The target is the MmcQ-like protein from Alistipes indistinctus.

Target sequence: MDILELREYCLALPLAEETTPFDEMTLVYKVAGKMFLLTDMADFRWINVKCDPDRAVELRDRYAEVKEGYHMNKRHWNTVDMAGNLPEPLIREWILDSYRLVVNSLPRAKRETLLRLLEEDKT

Starting nanobody, numbered sequentially along the chain: QVQLVESGGGLVQAGGTLKLSCAASGSSLSDLLVAWYRQAPGKQRELVASIPLHGRNKYADSVKGRFTISKDNAENTLYLRMNSLKPEDTAVYYCKALDPGLFDDPDYWGQGTQVTVSS

Here is the predicted structure of the unmutated complex.
Amino acid sequence: MDILELREYCLALPLAEETTPFDEMTLVYKVAGKMFLLTDMADFRWINVKCDPDRAVELRDRYAEVKEGYHMNKRHWNTVDMAGNLPEPLIREWILDSYRLVVNSLPRAKRETLLRLLEEDKT
Amino acid sequence: QVQLVESGGGLVQAGGTLKLSCAASGSSLSDLLVAWYRQAPGKQRELVASIPLHGRNKYADSVKGRFTISKDNAENTLYLRMNSLKPEDTAVYYCKALDPGLFDDPDYWGQGTQVTVSS
């Protein structure tokens, strides 16, 4: 998965936005103003995704490509090495999981709307 | 809450050296994205240097080769070493931190420290 494929996948998620809130080269994907993926477009090798804390530890133990979040909260963020041997569908699953974590944190009306839109896109 | 406090500014002759410090409290710098910005009189605030998620530190073209950004996670302090200072480097220098959290992703600014470079 290259950076253009990543961008396409992230922006296909309901109401996802791409921003550069820190410097010109730090790409951030948000939904409802909250980050679900960070990466560096100048040196695209790693993505950073939110993860449930217990699952984050499991994934780090299970996959050599998965490390603690770098420059972010290590309980809730994993760093994924895109240059490894991970299957692309698994990486897509982890991006979607991160998106869902953010959506599930939103007030009920917005959460229900976004989850419904997400299910419609999958059909 | 993260607090950022800059220090190390002052008056220096052209060609001189200064080292700015940004002491962080309320969170570990290892959990933050950090950068230095500056604002010259009558100009907009501009990026000077940043520590990226991964890879090499980044610099504005006007300071590349003269300035070095670094951080010391044990001291919880961000640094900017400025060599070969020029009058056009005269500005208020600010540190910035972005805190990617679970549900809130706030950014923080220090109060700034004045650097004045005399010819």
């Amino acid at each position: 998965m290259d950076i253009l494929e990543l961008r396409e996948y992230c922006l296909a998620l309901p109401l996802a936005e791409e921003t550069t809130p820190f410097d010109e080269m730090t790409l951030v994907y948000k939904v409802a103003g909250k980050m679900f993926l960070l990466t560096d477009m100048a040196d695209f090798r790693w993505i950073n995704v939110k993860c449930d804390p217990d699952r984050a530890v499991e994934l780090r133990d299970r996959y050599a490509e998965v490390k603690e979040g770098y420059h972010m909260n290590k309980r809730h963020w994993n760093t994924v090495d895109m240059a490894g041997n991970l299957p692309e569908p698994l990486i897509r699953e982890w991006i979607l999981d991160s998106y869902r974590l953010v959506v599930n944190s939103l007030p009920r009306a917005k959460r229900e709307t976004l989850l419904r839109l997400l299910e419609e896109d999958k059909t | 809450q993260v607090q950022l406090v800059e220090s190390g500014g002052g008056l220096v002759q052209a060609g001189g050296t200064l080292k700015l410090s940004c002491a962080a409290s309320g969170s570990s710098l290892s959990d933050l994205l950090v950068a230095w910005y500056r604002q010259a009189p009558g100009k907009q605030r501009e990026l000077v240097a940043s520590i990226p998620l991964h890879g090499r530190n980044k610099y504005a073209d006007s300071v590349k080769g003269r300035f070095t950004i670094s951080k010391d996670n044990a001291e919880n302090t961000l640094y900017l070493r400025m060599n070969s200072l020029k009058p056009e480097d005269t500005a208020v220098y600010y540190c910035k931190a972005l805190d990617p959290g679970l549900f809130d992703d706030p950014d923080y600014w220090g109060q700034g420290t004045q650097v004045t470079v005399s010819s």

Every structure and binding outcome here is computed, and none has been measured.

Q: The binder's CDR3 residue G101 grazes target K50 and W77, while D104 forms a salt bridge with target K34. Which direction does predicted binding move with G101Q+D104E?

A: Downward, and no reliable pose emerges. Both swaps add length, which may crowd the loop or misplace its charge. The starting design remains the parent sequence.

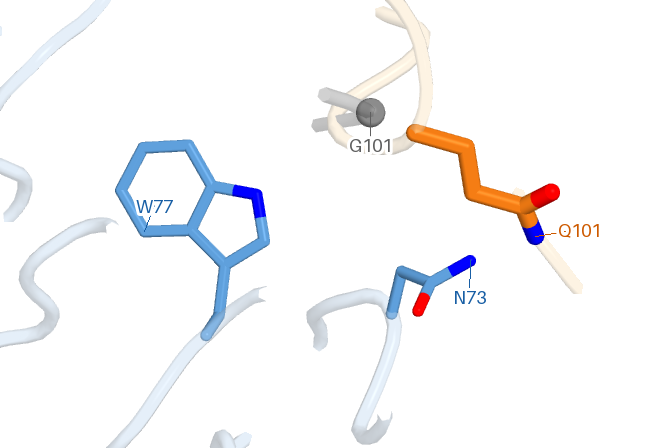
G101Q near target N73 and W77, with the old side chain gray, the new orange and target residues blue. Here and below, any dashes link polar atoms that lie close in one sampled model; the text counts only contacts that most of the models share.

Q: In CDR2, L53 rests against target L38 and T39, while K58 touches target M25 and pairs with D40. Is modelled binding preserved in L53E+K58R?

A: Preserved and improved. E53 hydrogen-bonds to target N48 and the backbone of Y70, H71 and M72. R58 keeps lysine's contacts, adding a salt bridge to target D23 and a hydrogen bond to T26. Both may help: carboxylates suit backbone NH groups, and arginine can span two acids. This becomes the parent sequence.

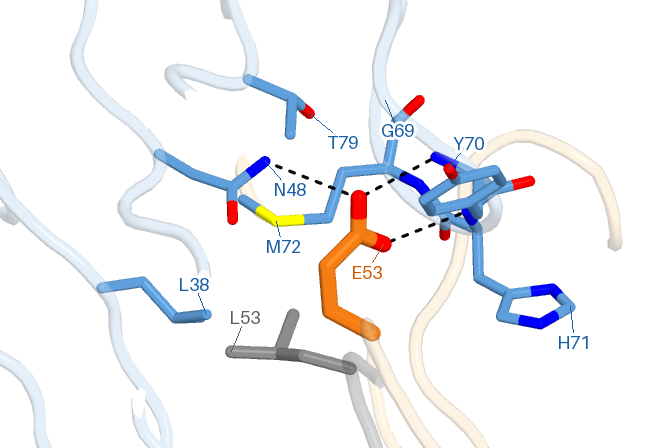
L53E among target L38, N48, Y70, H71 and M72.

Q: R58 now bridges target D23 and D40. Could R58N cost the binder some of its predicted grip?

A: Yes, the grip loosens. N58 touches target M25 and hydrogen-bonds to D23, but both salt bridges and the T26 bond disappear. This acidic patch apparently favors a long, positive side chain. The swap is dropped.

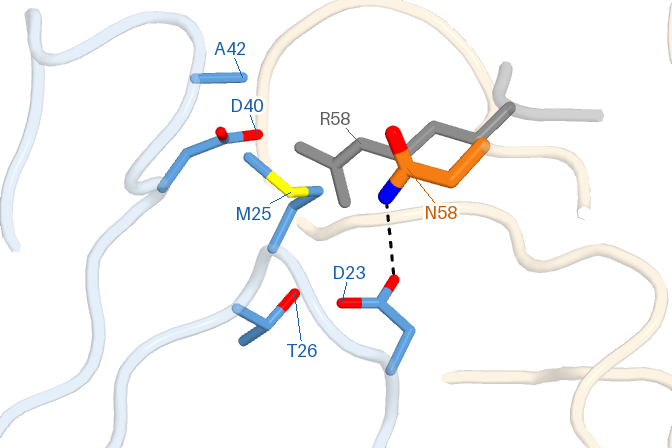
R58N beside target D23, M25, T26 and D40.

Q: In CDR3, P100 lies against target M35, M72 and W77, and F103 contacts target K34 and S105. Changing these along with the bridging R58, which way does computed binding move in R58Y+P100H+F103L?

A: Sharply downward, without a dependable pose. Losing arginine's charge plausibly contributes, though the CDR3 swaps may hurt too. None is kept.

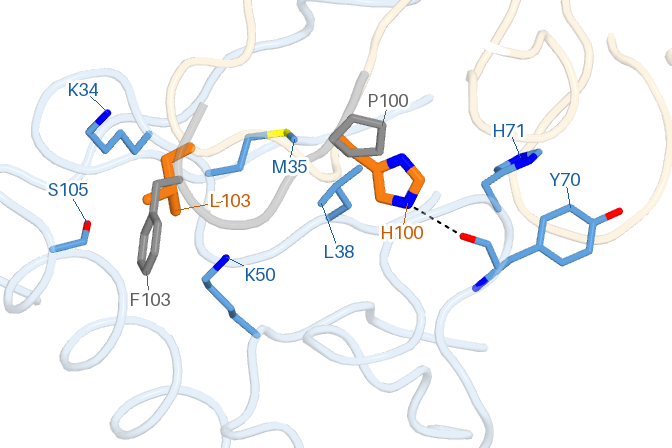
P100H and F103L near target K34, M35, K50 and S105.

Q: E53 holds target backbone, R58 pairs with the target's acids, and CDR3's L102 contacts target K50 and H76. Is predicted binding preserved in E53L+R58Y+L102Y?

A: No, it falls steeply and the pose becomes uncertain. Both CDR2 gains from round two are removed, a likely cause, although L102Y may contribute. The parent sequence stands.

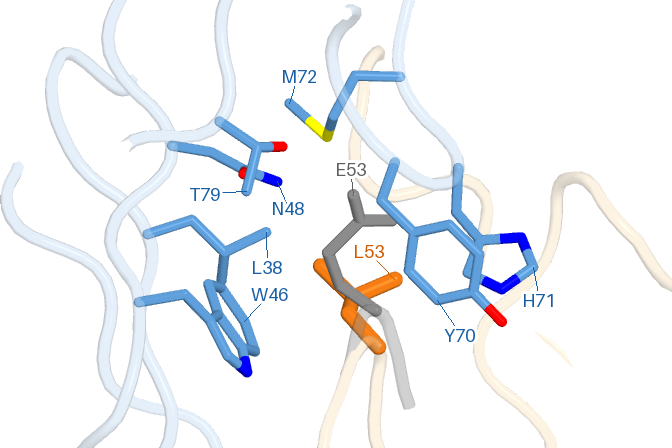
E53L near target L38, N48, Y70, H71 and M72.

Q: CDR1's V34 brushes target F22. In CDR3, K96 hydrogen-bonds to target P21's backbone and D105 leans on target M35. Could V34L+K96R+D105S weaken the modelled grip?

A: Yes, greatly, so all are discarded. L34 still only brushes target F22, and R96 keeps the P21 bond while adding F22 packing. S105 loses target M35, and binder H54 loses its bond to target N48. Shortening D105 may matter, but no swap is isolated.

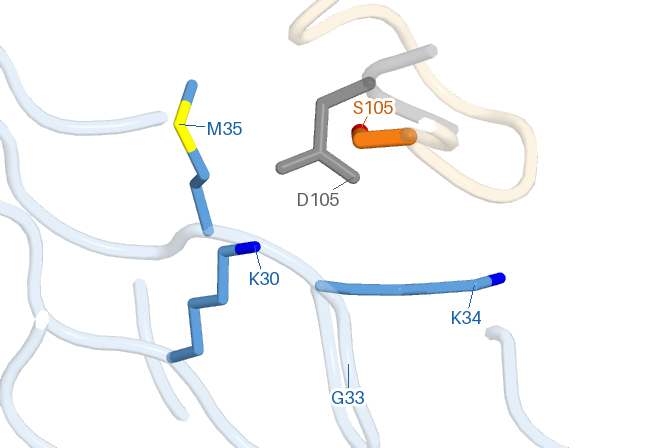
D105S near target G33, K34 and M35.

Q: CDR2's H54 sits against target W46 and T79 and hydrogen-bonds to N48. Where does predicted binding go with H54D?

A: Far downward, with no trustworthy pose. Histidine offers a flat ring and hydrogen bonding together, whereas a small charged aspartate probably fits poorly against tryptophan. H54 stays.

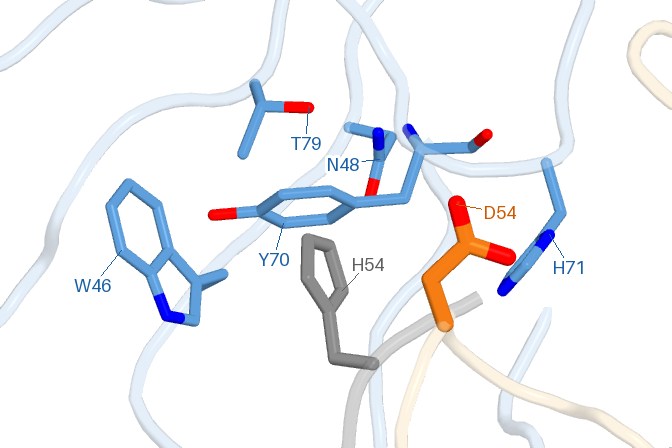
H54D overlaid on the parent sequence's pose, near target W46, N48 and T79.

Q: In CDR1, D31 touches target N73, L32 shares a backbone hydrogen bond with target H71, and L33 contacts target F22, H71 and M72. Does computed binding survive D31G+L32H+L33A?

A: No, it is greatly reduced, and no pose is convincing. Alanine may leave a hydrophobic gap and glycine may loosen the loop. The parent sequence is unchanged.

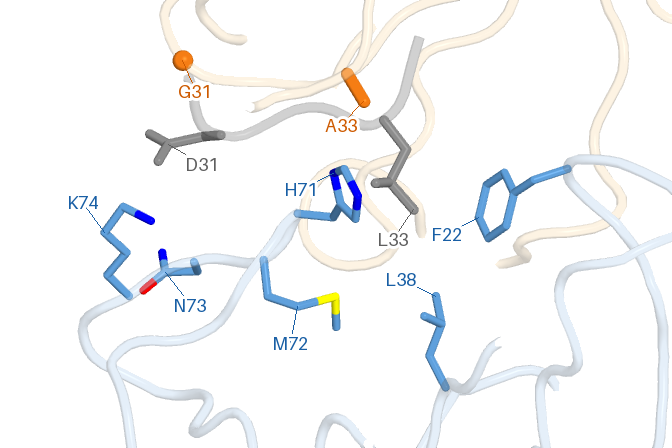
L33A and D31G near target F22, H71, M72 and N73.

Q: P100 packs against target M35, M72 and W77, while L102 meets target K50 and H76. Could P100T+L102F loosen the predicted grip?

A: No, it stays about as before. T100 trades some packing for a hydrogen bond to target N73's backbone, and F102 adds target L101. Binder G101 and R58 lose hydrogen bonds, so gains and losses may cancel. Neither swap is adopted this round.

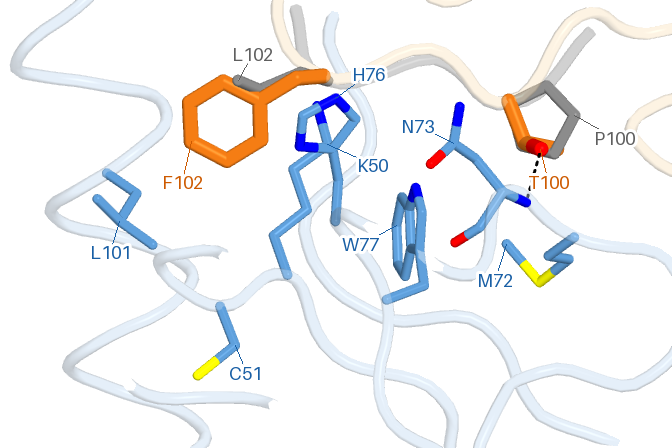
P100T and L102F near target K50, M72, N73, H76, W77 and L101.

Q: CDR1's S30 skims the target loop around H71, K96 bonds to target P21, and F103 contacts target K34 and S105. Which direction does modelled binding take with S30A+K96I+F103L?

A: Downward. A30 and L103 keep similar contacts, but I96 cannot supply lysine's hydrogen bond, and binder L98 loses target F22. A weaker hold around target P21 and F22 is one plausible explanation. The swaps are dropped.

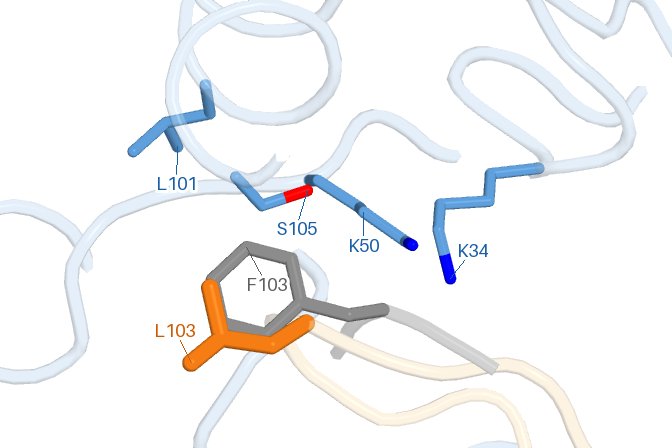
F103L near target K34, K50, L101 and S105.

Q: CDR2's I51 rests on target H71, K96 bonds to target P21, and D104 pairs with target K34. Is predicted binding preserved in I51N+K96I+D104N?

A: No, it drops heavily. N51 hydrogen-bonds to target H71 and I96 packs against target F22, but the P21 bond and K34 salt bridge vanish. The new contacts apparently cannot compensate for removing two charged partners. Nothing carries forward.

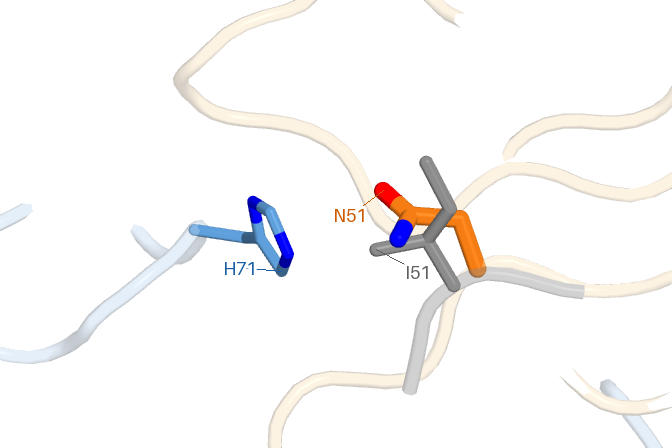
I51N beside target H71.

Q: R58 bridges target D23 and D40, and L102 contacts target K50 and H76. Could R58N+L102Y cost some computed grip?

A: Yes, a great deal, leaving the pose unresolved. R58N alone did less harm, suggesting that tyrosine adds a penalty in this combination. Since F102 appeared tolerable, bulk alone is an unlikely explanation. Both swaps are rejected.

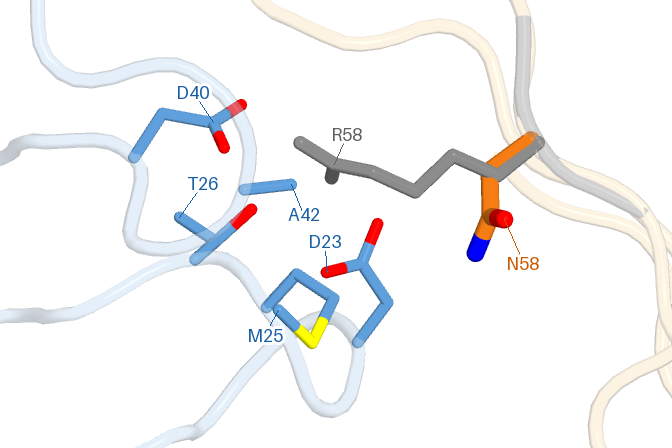
R58N overlaid on the parent sequence's pose, near target D23, T26 and D40.

Q: D31 touches target N73, CDR2's S50 contacts target F22 and hydrogen-bonds to D23, and P100 lies against target M35, M72 and W77. Which way does predicted binding move with D31N+S50T+P100T?

A: Strongly upward, giving a new parent sequence. N31 keeps target N73, T50 loses the D23 bond, and T100 bonds to N73's backbone. Binder Y37, K96 and L98 gain contacts around target P21 and F22, while E53 releases target L38 and N48. The binder may have settled more comfortably, but the contacts do not fully explain so large a gain. P100T brought none alongside L102F, and no swap can take sole credit.

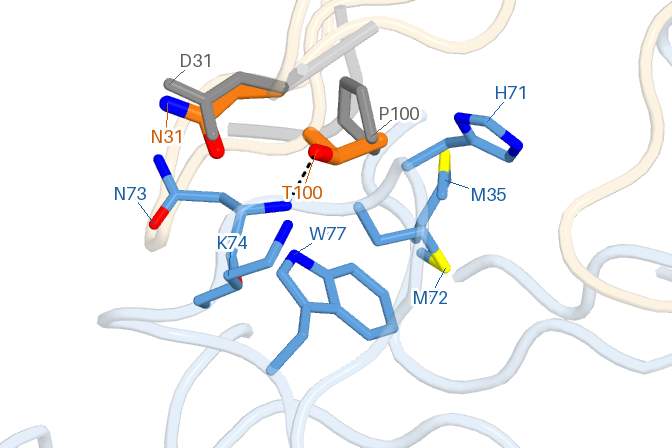
P100T and D31N near target M35, M72, N73 and W77.

Q: G101 lightly touches target K50, N73 and W77. Is modelled binding preserved in G101S?

A: Preserved and improved. S101 itself only skims target N73 and H76. Binder F103 gains packing on target K50 and V102, and L33 on target H71, although two CDR3 backbone bonds are lost. Serine may steady the loop without the bulk of the glutamine in round one. This becomes the parent sequence.

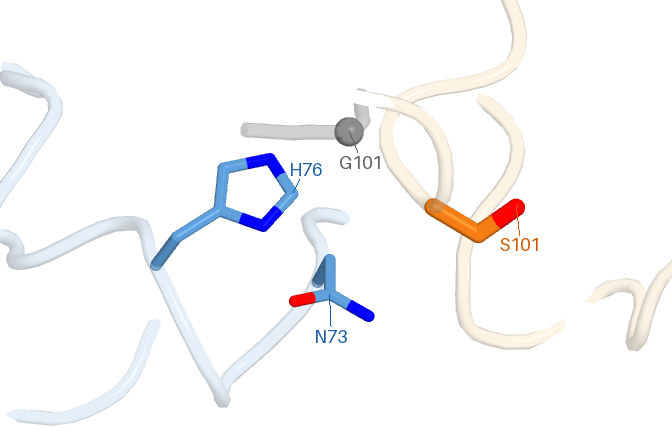
G101S beside target N73 and H76.

Q: L102 now only grazes target H76. Could L102V cost any predicted grip?

A: No, the grip is essentially unchanged. V102 makes no lasting target contact, while binder S101 settles against target N73. Leucine probably contributes little here, and the parent sequence stays.

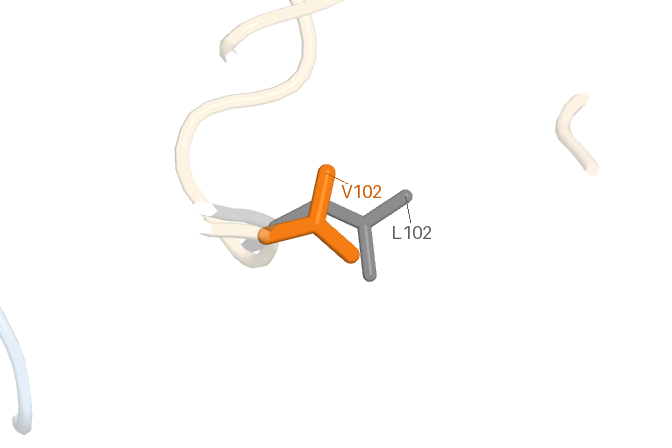
L102V, with no target residue close enough to draw.

Q: E53 hydrogen-bonds to the backbone of target Y70, H71 and M72, while K96 contacts target P21 and F22. Which direction does computed binding move with E53K+K96R?

A: Steeply downward, without a credible pose, so neither is kept. Lysine cannot accept hydrogen bonds as glutamate does, making E53K a likely contributor, though K96R also featured in an earlier decline.

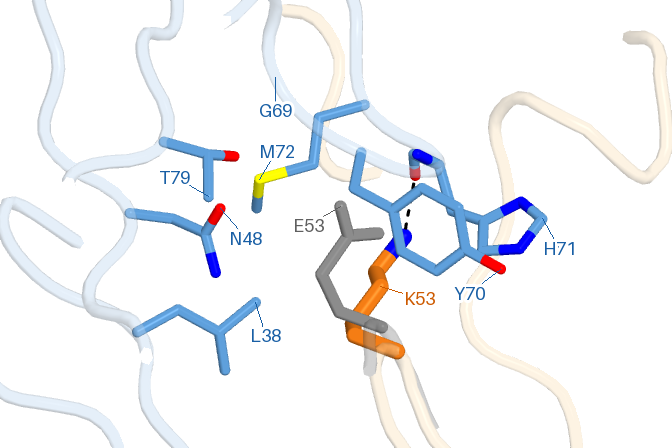
E53K near target G69, Y70, H71 and M72.

The best design comes from round fourteen and carries D31N+S50T+L53E+K58R+P100T+G101S. It has a confidently modelled interface and far better predicted binding than the start.

Final sequence: QVQLVESGGGLVQAGGTLKLSCAASGSSLSNLLVAWYRQAPGKQRELVATIPEHGRNRYADSVKGRFTISKDNAENTLYLRMNSLKPEDTAVYYCKALDTSLFDDPDYWGQGTQVTVSS

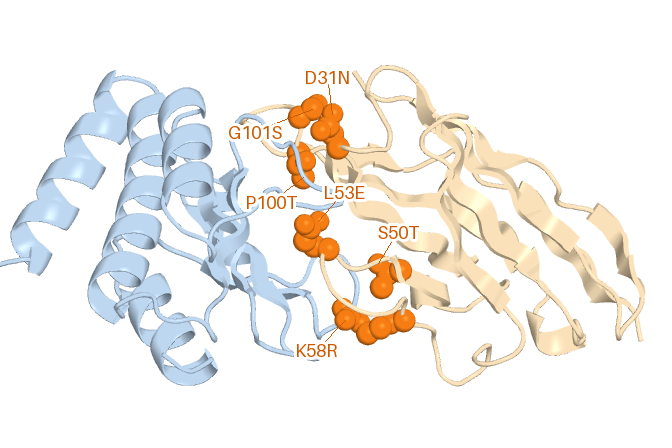
The final complex, with the target pale blue, the binder pale orange and side chains that differ from the start as orange spheres.

For this target, the predictions favor a long positive side chain at binder position 58 between target D23 and D40, histidine at 54 against target W46, and a small serine at 101. These have support from single swaps.

From combined swaps and contacts, they also favor glutamate at 53 facing the backbone of target Y70 to M72, and polar N31 and T100 beside target N73, adopted together with T50. Hydrophobic binder residues L33 and L98 cover target F22, and F103 lies against target L101 and V102. Binder K96 bonds to target P21, while acidic D104 and D105 meet target K34 and K50.

The predictions argue against neutralizing binder position 58 or putting aspartate at 54. Less certainly, they discourage a positive charge at 53, shrinking L33, and replacing K96, D104 or D105. Position 102 seems to tolerate valine or phenylalanine, but tyrosine there appears only in variants with much weaker predicted binding.